# Tuning a nanobody against an Aminobacterium cofactor biosynthesis protein

The surface this nanobody covered combined hydrophobic strand residues, exposed aspartates, a helix end and neighboring loops. It belonged to the dinitrogenase iron-molybdenum cofactor biosynthesis protein from Aminobacterium. All structures and binding changes here were predicted, not measured.

Target sequence: MKIAIAKNGDTVSEHFGHVEEFLVVHVENQKEVERKIYATPKGEHVPGAMPQWIATLGADVVITGGIGGRASAMLRAQGIDVLCVKPMSIELTIEAFLNQNLEVLSDQCSHDHSSL

Starting nanobody: QVQLVESGGGSVQAGGSLRLSCAASGNTSSLYQMGWFRQGPGKEREGVASINLRINVPYYTDSVKGRFTISQDNAKNTIYLQMNSLKPEDTAMYFCAGTTRRLGPEIIEDRYNYWGRGTQVTVSS

A model of the two together, with the target as the first chain:
């Protein structure tokens, strides 16, 4: 399983559509086995470009602190789950996910007013 | 084309524990999420817990957080509900449910397509 985390330095980004990096974590048997940082493509102004690019990474799930309803729906149409979380340490987020203790927000991160 | 069968219901005193099981059969590869709902006397049916089977992410209603744990056994196509620190207000008919839809953390009955017959849980004071 591959987890794509919207990265803002050492914390989860609130801005899925404008984030510059994703951390992709490969998980097997509830353990991290590998990770890689990917820079997002520059000049992303076309709707659906970010969800489509995430799909090329082979991600099974996206973790972000904020995402628009359209982008969330596009990810799900690509077979990618979306987890909205409070922005906190990426390492704590990975740990909570692996231990089934990650608190997932109920509302698609609607506080991120990005329409993307 | 999916059948759900609950087991493990019964009677316990307050503070006790029970473990419910729900076995899925038929076209189980189509399931994305399974969960537990309950209906207490004179109440509407409410969500309790659900689990995204693909990524192994559980969700809980606030009233059961810290007391109940949902889990899955992929090899057996089975989910479990471990219920600890049971209270009289947990008395209800517990239903297993499944869906082919990807759902979020809200546990909303209208989004589930497959239902078991239910198993009774009774918690006496």
């Amino acid at each position: 399983m591959k987890i794509a985390i919207a990265k803002n330095g050492d914390t989860v980004s609130e801005h899925f559509g404008h984030v510059e990096e994703f951390l992709v974590v490969h998980v097997e048997n509830q353990k991290e086995v590998e990770r890689k940082i990917y820079a997002t493509p520059k000049g992303e102004h076309v709707p659906g470009a970010m969800p489509q690019w995430i799909a090329t990474l082979g991600a099974d799930v996206v973790i972000t602190g904020g995402i628009g309803g359209r982008a969330s729906a596009m990810l799900r149409a690509q077979g990618i789950d979306v987890l909205c979380v409070k922005p906190m340490s990426i390492e704590l987020t990975i740990e909570a996910f692996l231990n089934q203790n990650l608190e997932v927000l109920s509302d698609q991160c609607s506080h991120d007013h990005s329409s993307l | 084309q999916v059948q759900l069968v609950e087991s493990g219901g019964g009677s316990v005193q307050a503070g006790g524990s029970l473990r419910l099981s729900c076995a899925a059969s038929g076209n189980t590869s189509s399931l994305y999420q399974m969960g537990w709902f309950r209906q207490g006397p004179g109440k509407e049916r409410e969500g309790v817990a659900s689990i995204n089977l693909r990524i192994n992410v559980p969700y809980y209603t606030d009233s059961v957080k810290g007391r109940f744990t949902i889990s899955q056994d992929n090899a057996k196509n089975t989910i479990y509900l471990q219920m600890n620190s049971l209270k009289p207000e947990d008395t209800a008919m517990y239903f297993c449910a499944g869906t082919t839809r990807r759902l979020g953390p809200e546990i909303i009955e209208d989004r589930y397509n497959y239902w078991g017959r239910g198993t009774q849980v009774t918690v006496s004071s």

Numbering runs sequentially along each chain, without an antibody scheme. Initially, the binder's CDR2 loop placed N52 at target D81, R54 at target D60 and D81, and I55 and V57 against target L83. From CDR3, R102 also reached target D81. Each step mutated the parent sequence, the best design so far.

## Step 1: P58→D + R102→L

The binder with P58→D + R102→L was predicted to underperform the parent sequence by far. Binder P58 had touched target Q100, and R102 had formed a salt bridge with target D81, which leucine cannot do. No reliable pose emerged.

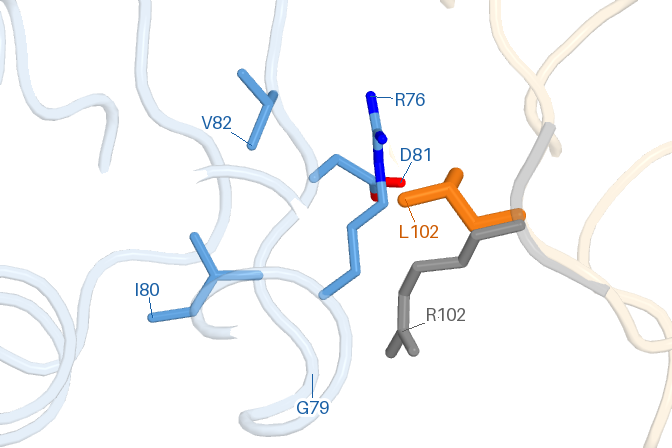
R102→L overlaid on the earlier pose near target R76 and D81, with the old side chain gray, the new one orange and target residues blue. The close-ups each come from a single predicted structure, whose polar contacts are dashed; the text follows the consensus of the predictions, so the two can differ.

## Step 2: R54→H + I55→M + P105→Q

The predicted effect of R54→H + I55→M + P105→Q on binding was unfavorable. The binder changed pose: H54 rested on target R76 instead of bridging the aspartates, M55 left target M1, V61 and L83, and Q105 lost target V104 and S106.

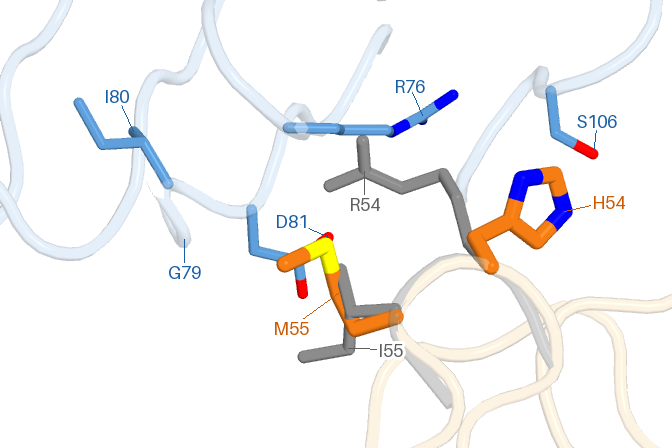
I55→M and R54→H near target R76 and D81, with the old binder overlaid on the new pose.

## Step 3: N56→Q + R102→H

Modelling placed N56→Q + R102→H far below the parent sequence, without a dependable pose. Binder N56 had only grazed the target, so replacing R102 with a shorter, mostly neutral histidine seemed the likelier cause.

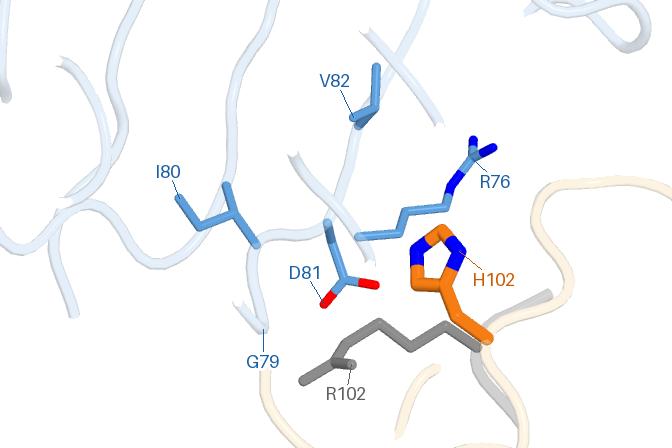
R102→H overlaid on the earlier pose near target G79 and D81.

## Step 4: R54→N + P58→E

The binder with R54→N + P58→E fell far short of the parent sequence in predicted binding and could not be placed confidently. Asparagine lacks the charge that paired binder R54 with target D60 and D81, and an added glutamate may have suited this partly acidic surface poorly.

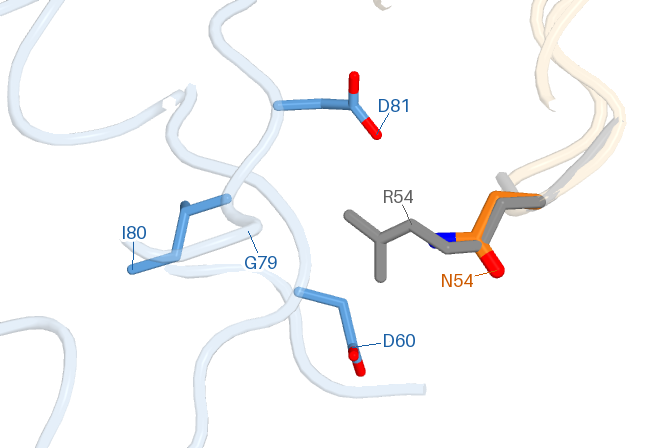
R54→N overlaid on the earlier pose near target D60 and D81.

## Step 5: T28→V + P58→T + R102→P

For T28→V + P58→T + R102→P, the computed verdict was strongly unfavorable. Binder T28 had made no steady contact, whereas P58 and R102 had both touched the target. With the new pose uncertain, no single mutation could be blamed.

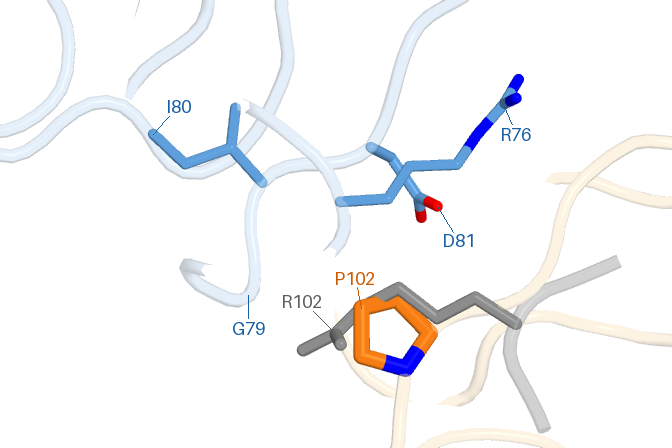
R102→P beside target R76, G79, I80 and D81.

## Step 6: Y32→H + R102→P + R111→E

Predictions put Y32→H + R102→P + R111→E far above the parent sequence. In CDR1, H32 hydrogen-bonded to target D81, where tyrosine had made no steady contact. Binder P102 gave up arginine's salt bridge and nestled against target R76, G79, I80 and D81, while position 111 stayed off the interface. Elsewhere, binder I55 gained target F97, and binder K65 bonded to target S106.

Proline had also appeared in step 5, so context mattered: perhaps histidine replaced the polar contact that arginine had supplied. All three mutations were carried forward.

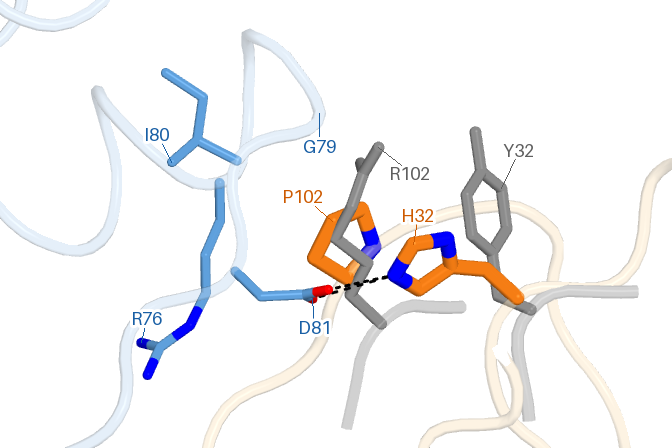
R102→P and Y32→H beside target R76, G79, I80 and D81.

## Step 7: P102→E + G104→N

The binder with P102→E + G104→N was predicted to bind less well than the parent sequence. Its E102 still touched target R76 but brought negative charge close to target D81, a plausible source of repulsion. Binder N104 gained contact with target L83 without rescuing the pair.

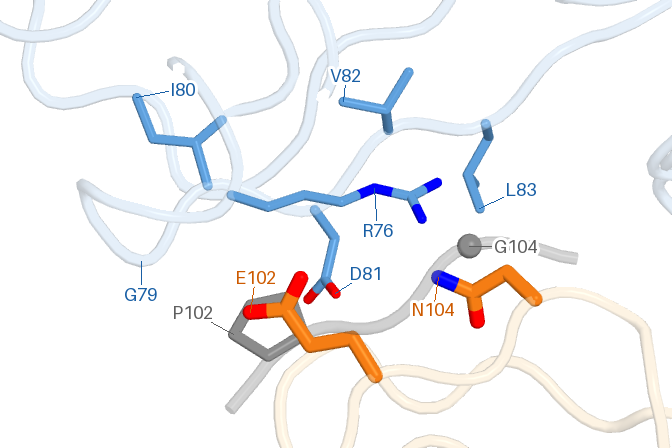
P102→E and G104→N near target R76, D81 and L83.

## Step 8: N52→S + R54→K

The computed effect of N52→S + R54→K was roughly neutral. Binder S52 preserved the hydrogen bond to target D81. K54 kept the salt bridge to target D60 but lost the one to D81, along with arginine's backbone bonds. A small donor and a positive charge apparently sufficed together, but the parent sequence stayed unchanged.

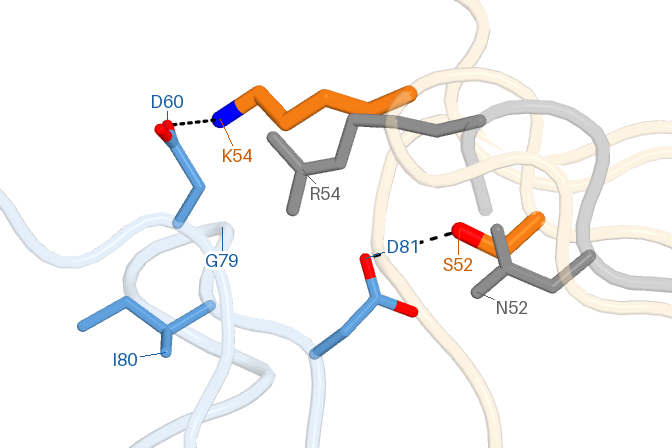
R54→K and N52→S near target D60 and D81.

## Step 9: I55→N + Y59→V + P102→W

Modelling ranked I55→N + Y59→V + P102→W far below the parent sequence and found no convincing pose. Binder I55 had lain against target M1, L83 and F97, poor company for polar asparagine. Valine may also have shortened binder Y59's reach to target V104, and tryptophan may have crowded proline's site.

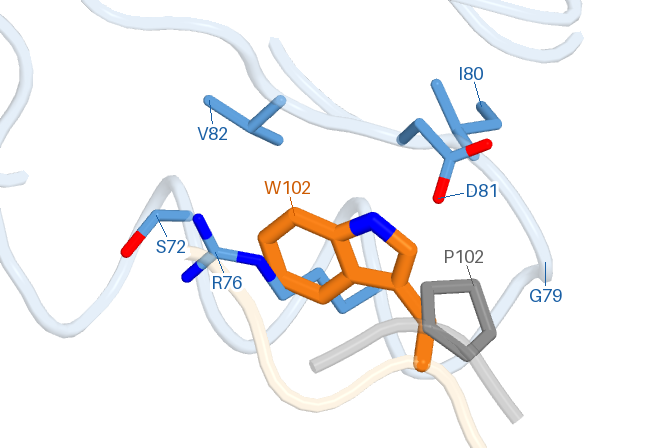
P102→W overlaid on the earlier pose near target R76 and I80.

## Step 10: P58→T + L103→Q

The binder with P58→T + L103→Q was predicted to outbind the parent sequence. Its T58 brushed target V104, where proline had made no steady contact, and Q103 grazed target R76 as leucine had. Binder H32 added packing against target D81, while R54 lost its bond to target G79. These small shifts did not explain the gain. Both mutations were kept.

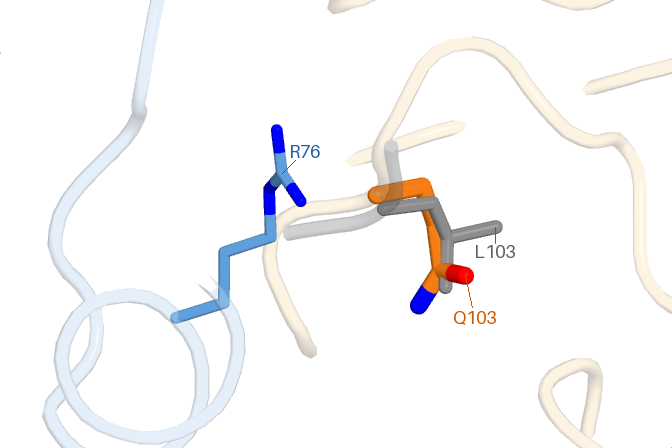
L103→Q beside target R76.

## Step 11: R54→N + G104→L + P105→R

The prediction for R54→N + G104→L + P105→R was strongly unfavorable, with no trustworthy pose. As in step 4, the binder lost the charge facing target D60 and D81. Bulkier residues may also have reshaped CDR3, where P105 had rested on target S106.

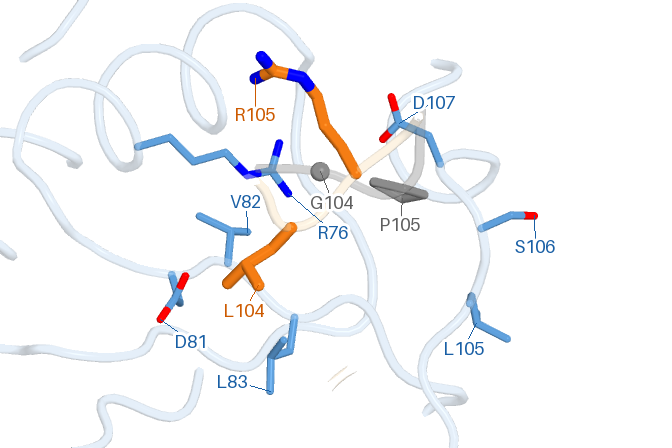
P105→R and G104→L overlaid on the earlier pose near target R76, L83 and S106.

## Step 12: Q103→Y + G104→V

Q103→Y + G104→V landed far below the parent sequence in predicted binding. Binder Y103 reached target L83, while the new valine only skimmed target R76, as glycine had. However, binder P102 lost target G79 and I80, and H32 stopped packing against target D81. The new contacts seemed to cost more useful ones.

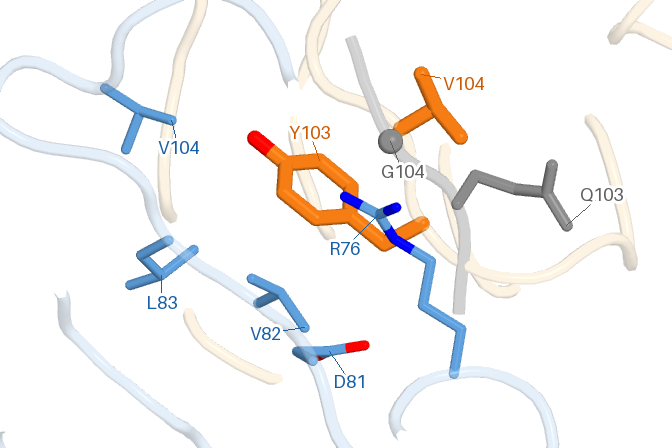
Q103→Y and G104→V near target R76, D81 and L83.

## Step 13: N52→D + R54→K + Q103→L

The binder with N52→D + R54→K + Q103→L trailed the parent sequence by a wide predicted margin. Its D52 put a negative charge beside target D81 in place of a hydrogen bond, and K54 made no salt bridge. Binder L103 barely met target R76. Since K54 and L103 had been tolerated before, repulsion from D52 was the likeliest explanation.

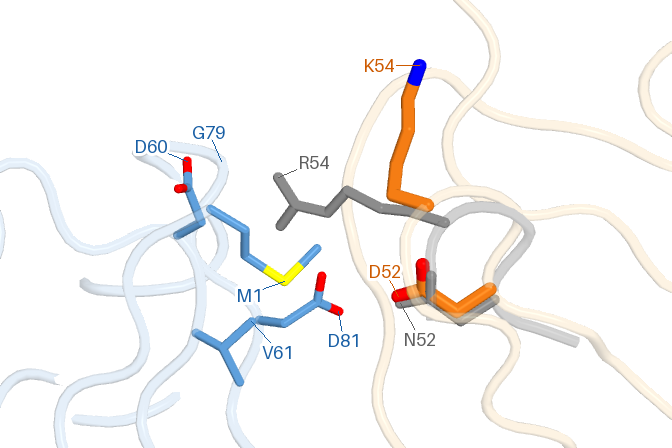
R54→K and N52→D near target M1, D60 and D81.

## Step 14: N52→Y + P102→A + P105→H

For N52→Y + P102→A + P105→H, the computed call was strongly unfavorable, and the pose was unresolved. Tyrosine may have been too large for binder N52's place at target D81, while replacing both prolines could have loosened CDR3.

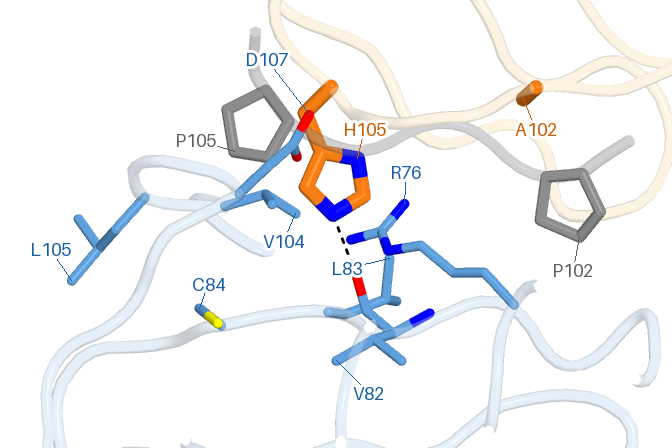
P105→H and P102→A near target R76, L83 and V104.

## Step 15: I55→G + R101→L + P102→T

Predictions set I55→G + R101→L + P102→T far below the parent sequence, with no reliable pose. Binder R101 had only brushed target A77, so deleting I55's hydrophobic side chain and replacing the closely packed P102 were likelier causes.

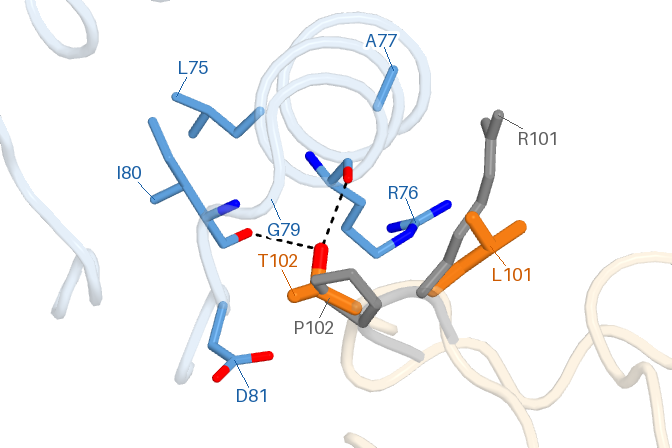
P102→T and R101→L near target R76, A77 and D81.

## Step 16: R54→Y + V57→P + G104→A

The binder with R54→Y + V57→P + G104→A was expected to bind far worse than the parent sequence, and its placement was uncertain. Tyrosine could not replace binder R54's salt bridges, and proline may have distorted CDR2 where V57 had met target L83 and V104.

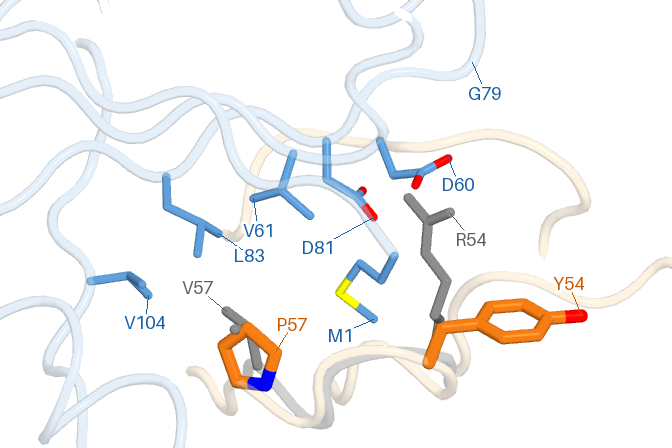
R54→Y and V57→P near target D60, D81 and L83.

## What this target wants from a binder

The best design came from step 10 and carried Y32→H + P58→T + R102→P + L103→Q + R111→E. It was predicted to bind far better than the start, with a confidently modelled interface.

Final sequence: QVQLVESGGGSVQAGGSLRLSCAASGNTSSLHQMGWFRQGPGKEREGVASINLRINVTYYTDSVKGRFTISQDNAKNTIYLQMNSLKPEDTAMYFCAGTTRPQGPEIIEDEYNYWGRGTQVTVSS

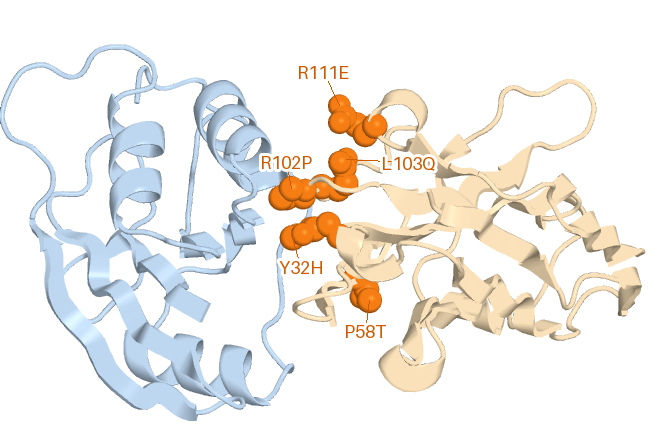
The final complex, with the target pale blue, the binder pale orange and side chains that differ from the start as orange spheres.

The predictions favored surrounding target D81 with compatible binder side chains: histidine at 32, a small neutral hydrogen-bond donor at 52, and a positive residue at 54 that reached target D60. They also favored hydrophobic binder residues I55, V57 and Y59 across target M1, L83, F97 and V104. In CDR3, the preferred arrangement set P102 against target R76 and G79 through D81, with H32 present, and P105 against target S106.

The predictions argued against acids at binder positions 52 or 102, losing the charge at 54, and a polar or missing side chain at 55. Every variant that enlarged binder G104 also fared worse. Because mutations always came in groups, these preferences for individual positions remain inferences.